How does a small protein grip a surface made of strand backbone, scattered hydrophobic side chains and charges of both signs? That is the problem posed by this site on UPF0125 protein DOQ08_01793, from Pseudomonadales. A binder has to cover the greasy patches while finding partners for the polar groups it takes out of water.

The target sequence, possibly one domain of the protein: MRVEVAYARPDKQQILEVAVPEGTTALEAVKASGIVDVFPEINPDEIDMGVFGKVVKKPASHVLQEGDRVELYRPLIIDPKQARLNRAKKKA

The starting design, a 75-residue minibinder: MSEEERRMRAALANIAEEIEKAKSLEEVKKILAEAKKKEGPVSYTIDEDDDGTILITLRATLDDGSTLEQFFKVN

Predicted starting complex, target first:
């Protein structure tokens, strides 16, 4: 099974293709790809991941399909007031 | 590396830096809309999760069909 792992900073983009067994999770694919060796700042246990722009809530349990691309997302520093509104919307 | 690719990498880097300085999601959306108008091959997507997590993909497609991408999360 072939999947891709993608991460980008403003100055550099890297998309790594990795061959993994069927049943491989998003977390396992990220670790197997070697993307952390290219970008040491990535913590695969904490970074947010998506597949084709949709959030992967549990990367350690999310089983990938042939041709999936795991996207590693950089957090934005947004006004704390806005972050509180987002949480309040969820709790309402 | 082509001149187009070098120019587009620099343009995306500038857009990404503007996005990182933004203070609100509304400001981020303005930056993306401006970038799309100014840089013809630039596009973007915004997806919101049930938890209120927002994922933003910024993409540029070059003349040779290759893409440059940036990925951001707002929570």
């Amino acid at each position: 099974m072939r999947v891709e792992v993608a991460y980008a900073r403003p100055d550099k983009q890297q998309i790594l293709e990795v061959a993994v067994p069927e049943g491989t999770t998003a977390l396992e694919a990220v670790k197997a790809s070697g993307i952390v060796d290219v970008f040491p700042e990535i913590n695969p246990d904490e970074i947010d991941m998506g597949v084709f722009g949709k959030v992967v809530k549990k990367p350690a349990s999310h089983v990938l399909q042939e041709g999936d691309r795991v996207e590693l997302y950089r957090p934005l520093i947004i006004d704390p007031k806005q972050a509180r509104l987002n949480r309040a919307k969820k709790k309402a | 590396m082509s001149e187009e690719e070098r120019r587009m990498r620099a343009a995306l880097a500038n857009i990404a830096e503007e996005i990182e300085k933004a203070k609100s999601l509304e400001e981020v959306k303005k930056i993306l809309a401006e970038a799309k108008k100014k840089e013809g091959p630039v596009s973007y997507t915004i997806d919101e999760d049930d938890d209120g997590t927002i994922l933003i993909t910024l993409r540029a497609t070059l003349d040779d069909g290759s893409t440059l991408e940036q990925f951001f999360k707002v929570n």

All structures and binding outcomes here are computational predictions, not measurements. Each variant is built on and compared with the baseline, the best design so far. Residues belong to the binder unless identified as the target's.

## Variant 1: K23I and L68V

K23I with L68V leaves predicted binding about the same, so the starting design remains the baseline. Loop residue K23 forms a backbone hydrogen bond with target D79, whereas isoleucine only grazes that region. On strand 3, leucine and valine alike hardly reach target Q13.

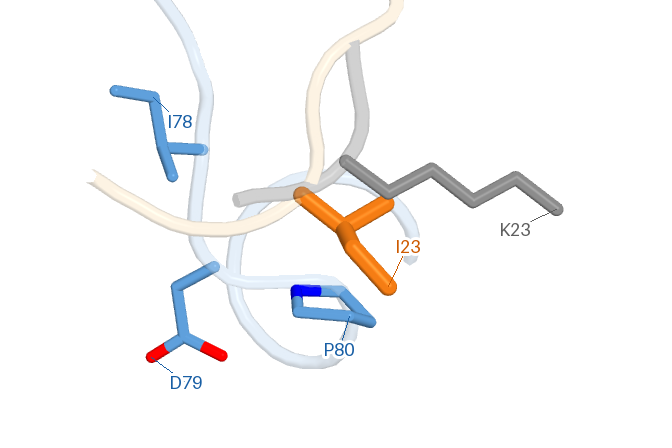
K23I near target I78, D79 and P80, with the old side chain gray, the new one orange and target residues blue. Only one of the repeated predictions is pictured each time, with dashes for its possible hydrogen bonds; the text goes by what most predictions agree on, which may be fewer bonds.

## Variant 2: T53N and N75Q

T53N and N75Q bring a predicted gain, and both are kept. Position 53, on strand 2, touches target V55 either way. The clearer change is at the end of strand 3: N75 merely brushes target A83, but Q75 rests against target P75 and pairs its backbone with target L76. Better anchoring of the strand may explain the gain, although neither mutation is tested alone.

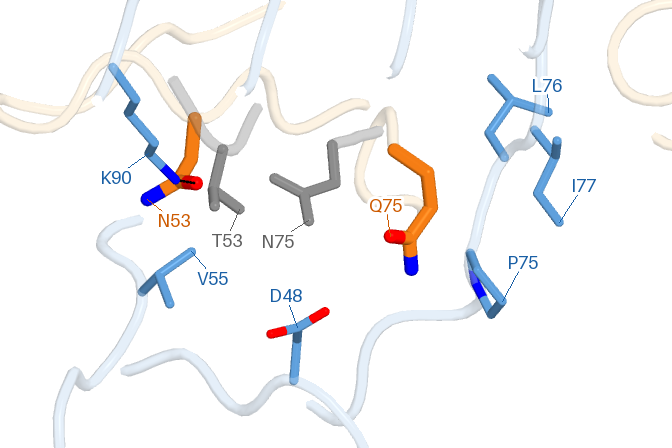
N75Q and T53N with target V55, P75, L76 and I77.

## Variant 3: V28S and F72M

With V28S and F72M, predicted binding is far weaker. In the baseline, V28 on helix 2 contacts target I78, and F72 on strand 3 lies against target R74 and L76. The variant cannot be placed reliably on the target, so damage to this hydrophobic cluster is only a plausible guess.

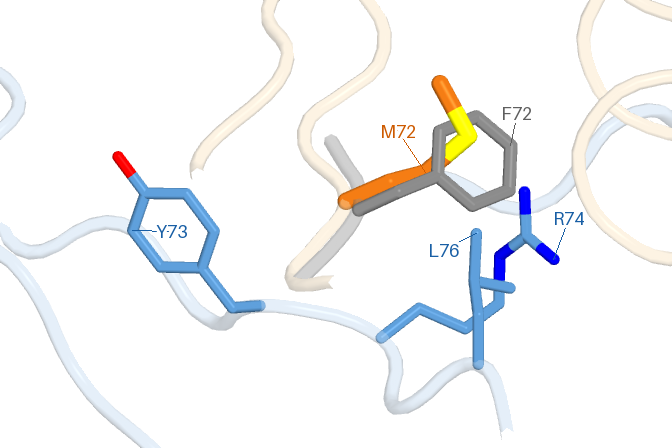
F72M beside target Y73, R74 and L76.

## Variant 4: E20F, L55V and Q70R

The combination of E20F, L55V and Q70R ranks worse. Phenylalanine on helix 1 still touches target R74 but cannot replace E20's salt bridge to it. On strand 2, the shorter valine no longer reaches target K54 and V55. R70, on strand 3, adds hydrogen bonds to the target's Q13 and P10 backbone, apparently without making up the difference.

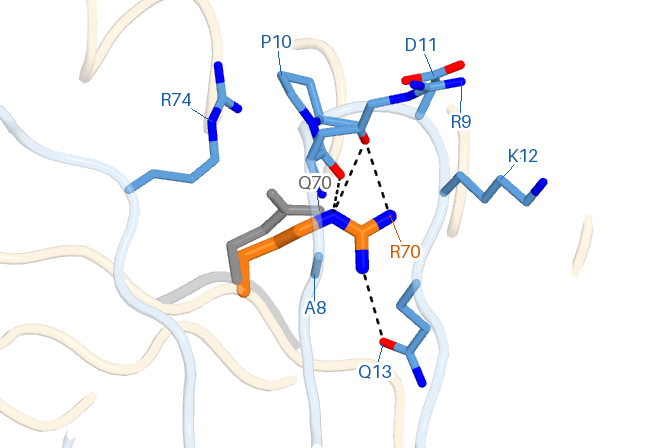
Q70R among target A8, R9, P10, Q13 and R74.

## Variant 5: A16D, V28I and F72Y

A16D, V28I and F72Y are predicted to improve binding, and all join the baseline. D16 on helix 1 retains alanine's contact with target P10 and adds a salt bridge to target R74. Residue 28 shifts from target I78 to target L76, while Y72 preserves the ring's contacts with target R74 and L76. The new charge pair is an appealing explanation, but the credit cannot be divided.

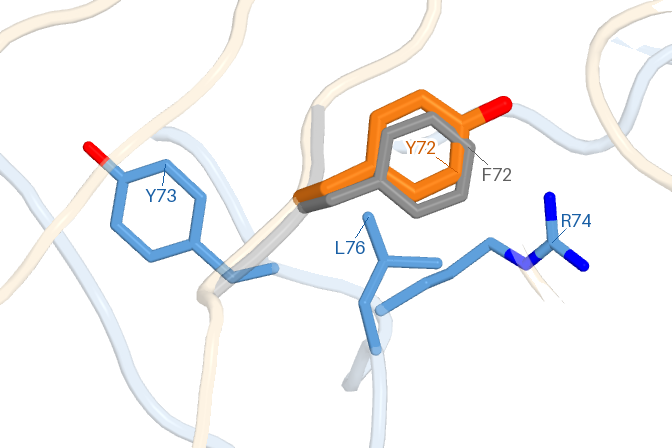
F72Y beside target Y73, R74 and L76.

## Variant 6: E69S, F71M and K73V

E69S, F71M and K73V, all on strand 3, give a predicted loss. Serine gives up E69's salt bridge to target R69 and its backbone hydrogen bond to target Q13. Valine removes K73's salt bridge to target D48, and methionine misses target A6, which F71 reaches. Backbone pairing at 71 and 73 survives, suggesting that the strand needs matching side chains too.

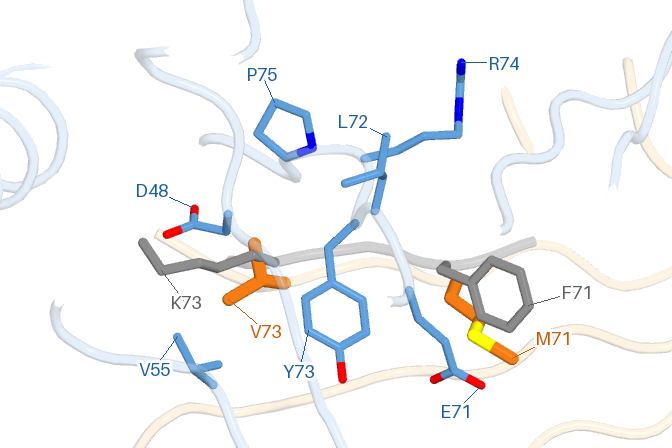
K73V and F71M with target D48, E71, Y73 and R74.

## Variant 7: K73W and Q75W

Predicted binding is much weaker with K73W and Q75W. W73 touches the same neighbors as lysine but offers no charge to target D48. W75 meets target I77 and R87 while losing the contact with target P75 and the backbone bond to target I78. Extra bulk seems a poor trade for these polar interactions.

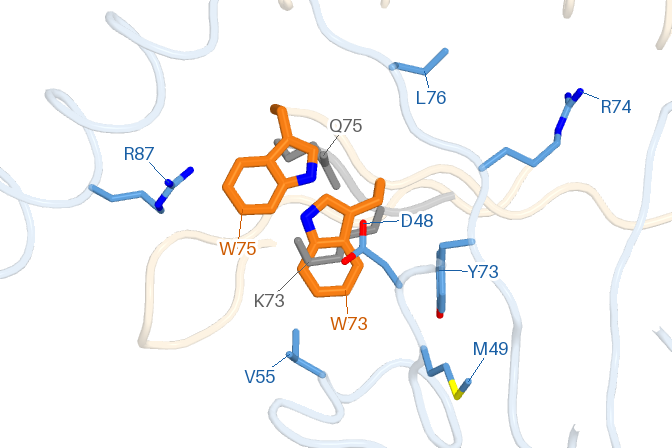
K73W and Q75W with target D48, V55, Y73, L76 and R87.

## Variant 8: I19L

I19L alone ranks better and is carried forward. This helix 1 residue sits against target L76 before and after. Elsewhere, Q70 gains a hydrogen bond to target R74, and V74 loses contact with target L76. Leucine branches farther from the backbone and generally suits helices better, so it may subtly improve the fit.

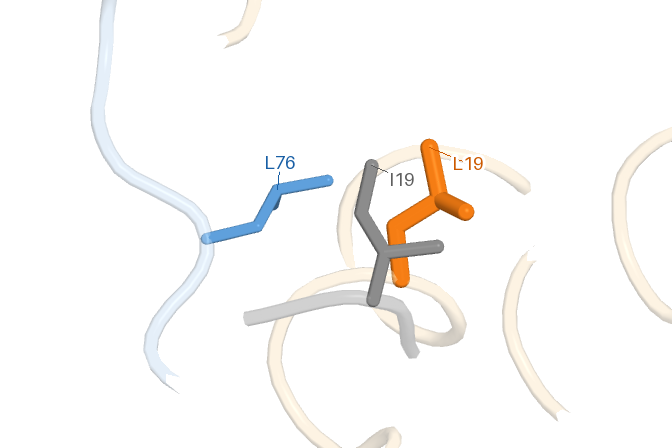
I19L next to target L76.

## Variant 9: I46M and E69Y

I46M and E69Y make predicted binding stronger, and both enter the baseline. Y69 keeps the backbone bond to target Q13 and trades a salt bridge with target R69 for packing and a hydrogen bond, also reaching target I15. A ring with a polar tip plausibly suits this mixed patch. Position 46 on strand 1 has no stable target contact in either form, but neighboring D47 gains a salt bridge to target K54, so methionine could contribute indirectly.

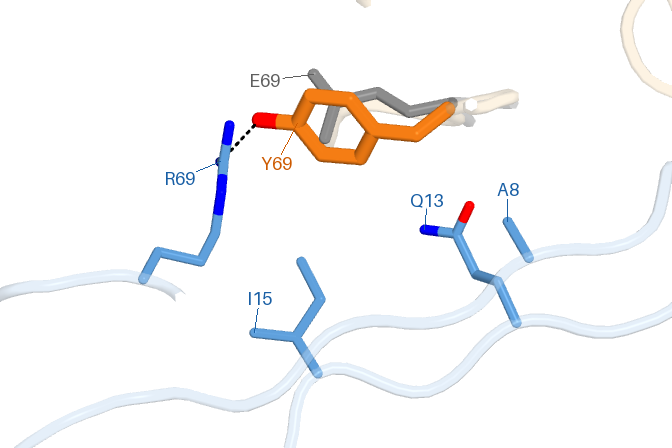
E69Y among target A8, Q13, I15 and R69.

## Variant 10: R9N, L12I and F71D

R9N, L12I and F71D produce a large predicted loss. F71 spans target A6, A8, E71 and Y73; aspartate abandons the alanines and puts negative charge near target E71, where repulsion is likely. On helix 1, N9 lacks arginine's hydrogen bond to the target P10 backbone, and residue 12 loses an already faint contact with that proline.

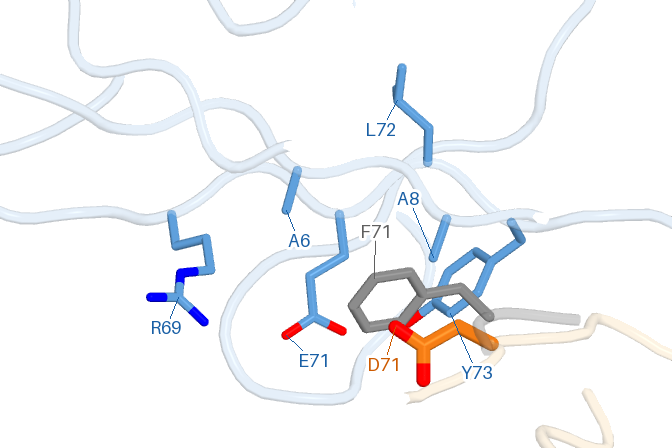
F71D among target A6, A8, E71 and Y73.

## Variant 11: R9M and D16Y

Together, R9M and D16Y rank far worse. Methionine touches target D11 but gives up the hydrogen bond to target P10. Y16 reaches target L76, yet offers target R74 a hydrogen bond in place of a salt bridge, and E20's bridge disappears too. Depriving that arginine of its acidic partners is probably costly.

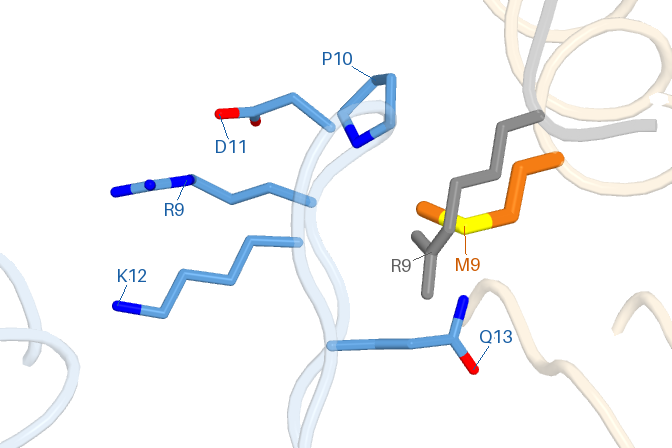
Binder R9M beside target R9, P10, D11, K12 and Q13.

## Variant 12: R9D and Y72V

R9D and Y72V are predicted to impair binding severely. D9 loses the bond to target P10 and finds no lasting replacement, perhaps because a short acid is ill suited to a loop carrying target D11. V72 still touches target L76 with a smaller surface than tyrosine, while I28 leaves that leucine for target I78.

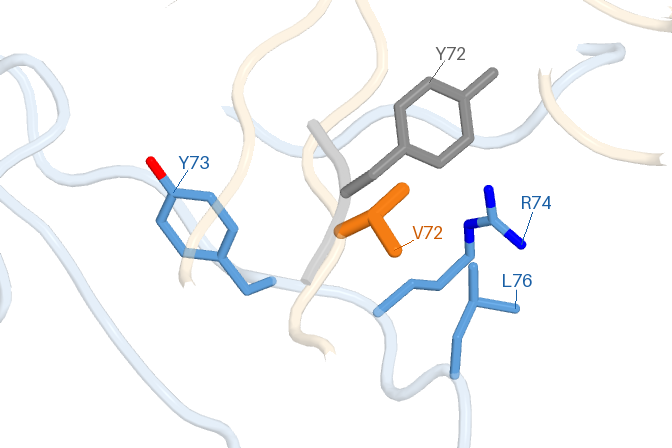
Y72V beside target Y73, R74 and L76.

## Variant 13: F71V and Q75L

Predicted binding falls sharply with F71V and Q75L. Valine keeps target Y73 but no longer covers target A6, A8 or E71. L75 adds contacts with target I77 and A83 while losing the backbone bond to target D79. The new packing apparently cannot offset a missing ring and a less anchored strand end.

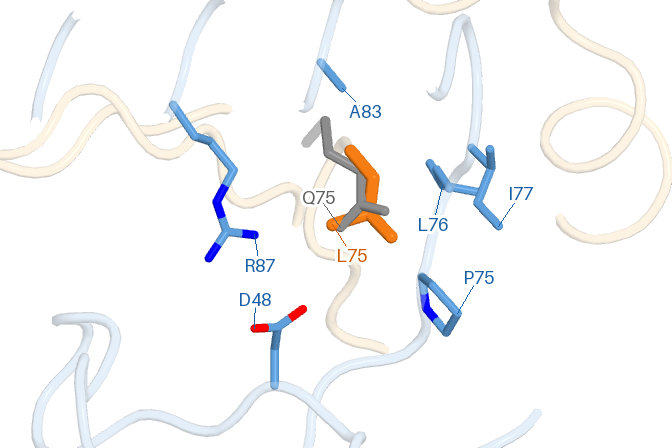
Q75L with target P75, L76, I77 and A83.

## Variant 14: L19T and Q70L

L19T with Q70L weakens predicted binding. L70 stays against target R9 and P10, but cannot reproduce glutamine's hydrogen bonds to target R74 and the target R9 backbone. T19 still meets target L76, though it is smaller and more polar than leucine. Either mismatch could contribute.

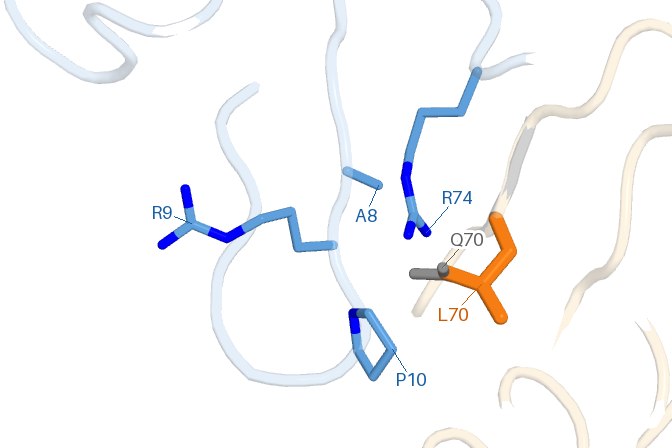
Q70L among target A8, R9, P10 and R74.

## Variant 15: D47E and L55F

D47E and L55F lead to a steep predicted loss. Glutamate has aspartate's charge, yet loses the salt bridge to target K54 and only skims target G53. F55 retains target V55 and Y73 but also loses target K54. Size and shape appear to matter here even when chemical class is preserved.

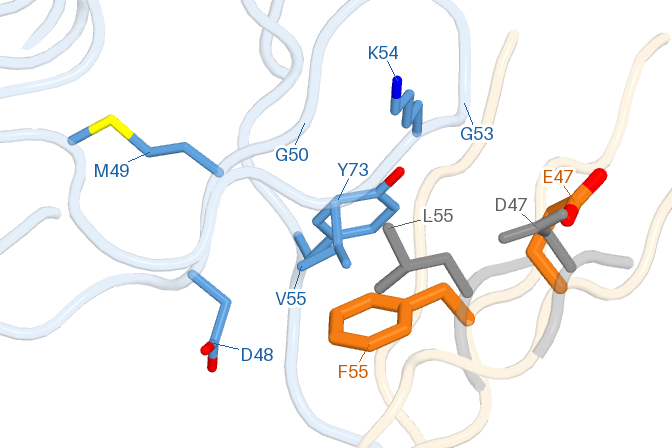
L55F and D47E with target G53, K54, V55 and Y73.

## Variant 16: D51Q, F71L and K73N

The variant carrying D51Q, F71L and K73N ranks much worse. Loop residue 51 loses its salt bridge to target K57, bonding instead to the target V55 backbone, and N73 reduces the bridge with target D48 to a hydrogen bond. L71 falls short of target A6 and A8. Lost charge pairing and thinner packing may add up.

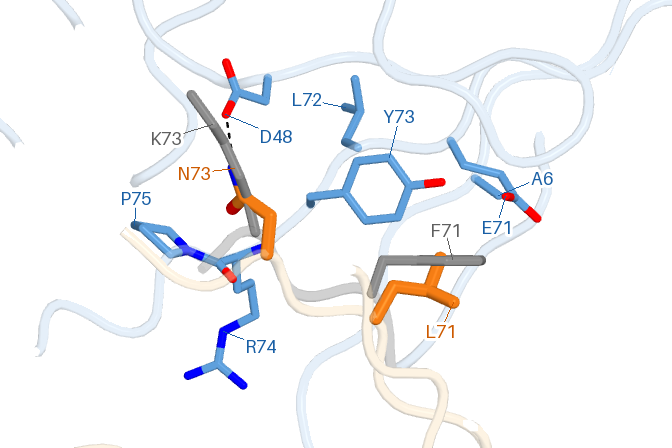
F71L and K73N with target A6, D48, E71 and Y73.

## Variant 17: K23Y and L68S

With K23Y and L68S, predicted binding is far weaker. Residue 23 is only marginally in touch with the region around target I78 before and after, as is residue 68 with target Q13, so these contacts do not explain the result. Farther away, R9 loses its bond to target P10, and Q75 its bond to target D79.

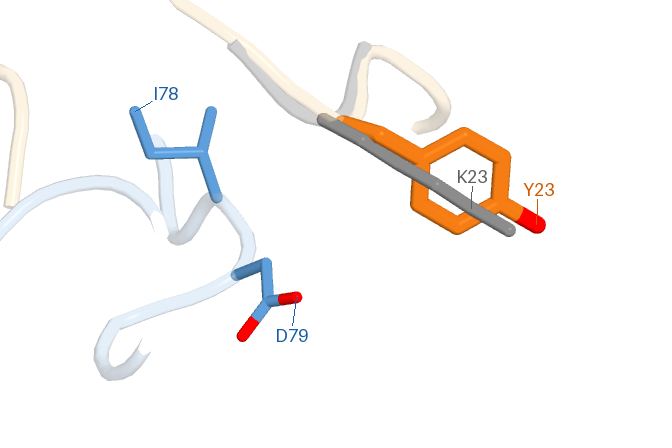
K23Y near target I78 and D79, with the old binder overlaid on the new pose.

## Variant 18: L55K and F71Y

Combining L55K and F71Y gives a large predicted loss. Lysine stays by target Y73 but loses target K54 and V55, plausibly because a positive charge fits badly beside a lysine and a valine. Y71 gains a hydrogen bond to target R69 and loses target A8. Whether its hydroxyl would be tolerated alone is unknown.

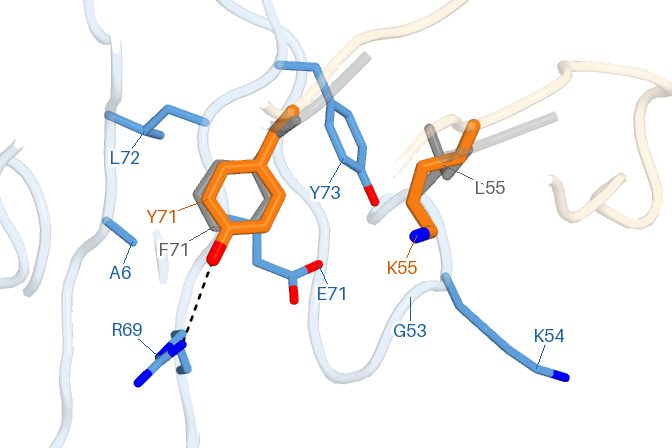
F71Y and L55K with target A6, G53, K54, R69, E71 and Y73.

## Variant 19: S24V and Q70R

S24V and Q70R are predicted to impair binding greatly. Loop residue 24 exchanges a glancing contact with target I78 for packing against target Q82. R70 keeps target P10 but loses glutamine's hydrogen bonds, and the salt bridges from D16 and E20 to target R74 vanish. An added positive charge may disrupt that network.

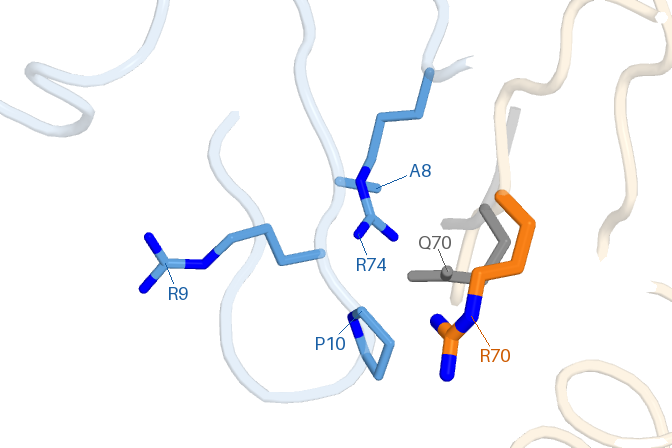
Q70R among target A8, R9, P10 and R74.

## What this target wants

The best design overall is variant 9, which ranks far better than the start and carries A16D, I19L, V28I, I46M, T53N, E69Y, F72Y and N75Q. Its interface is predicted with confidence.

Its sequence: MSEEERRMRAALANIDEELEKAKSLEEIKKILAEAKKKEGPVSYTMDEDDDGNILITLRATLDDGSTLYQFYKVQ

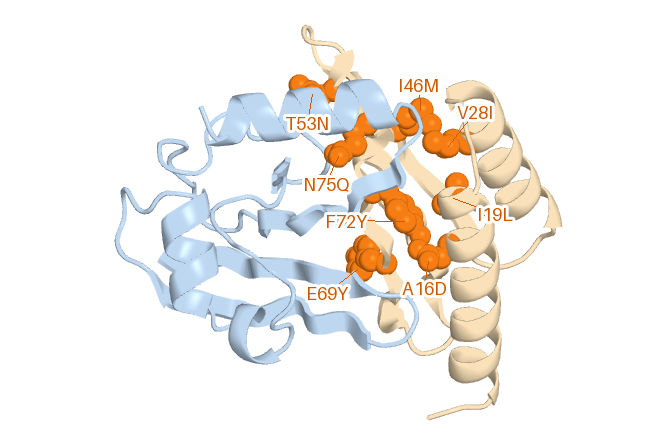
The final complex, with the target pale blue, the binder pale orange and side chains that differ from the start as orange spheres.

The predictions favor an interface built around strand 3, whose backbone bonds to target Q13 at one end and target R74, L76, I78 and D79 toward the other. Along it, they favor tyrosine at 69 against target I15 and R69, a hydrogen-bonding glutamine at 70, and phenylalanine at 71 over target A6, A8 and Y73. An aromatic ring at 72, lysine at 73 facing target D48, and glutamine at 75 complete the strand.

Around that strand, the better-ranked designs match each patch's chemistry. Acids at 16 and 20 meet target R74, aspartates at 47 and 51 meet target K54 and K57, and arginine at 9 reaches the target P10 backbone. L19 and I28 cover target L76, while L55 covers target V55 and Y73.

The predictions argue against shrinking or charging residue 71, neutralizing 73, placing arginine at 70, or replacing R9 or L55 with the alternatives tried. Because those changes all come with other mutations, each is a warning rather than an isolated cause. Most variants that surrender a salt bridge rank worse, but the one carrying E69Y suggests that the trade can pay when the replacement supplies both packing and a hydrogen bond that fit the local surface.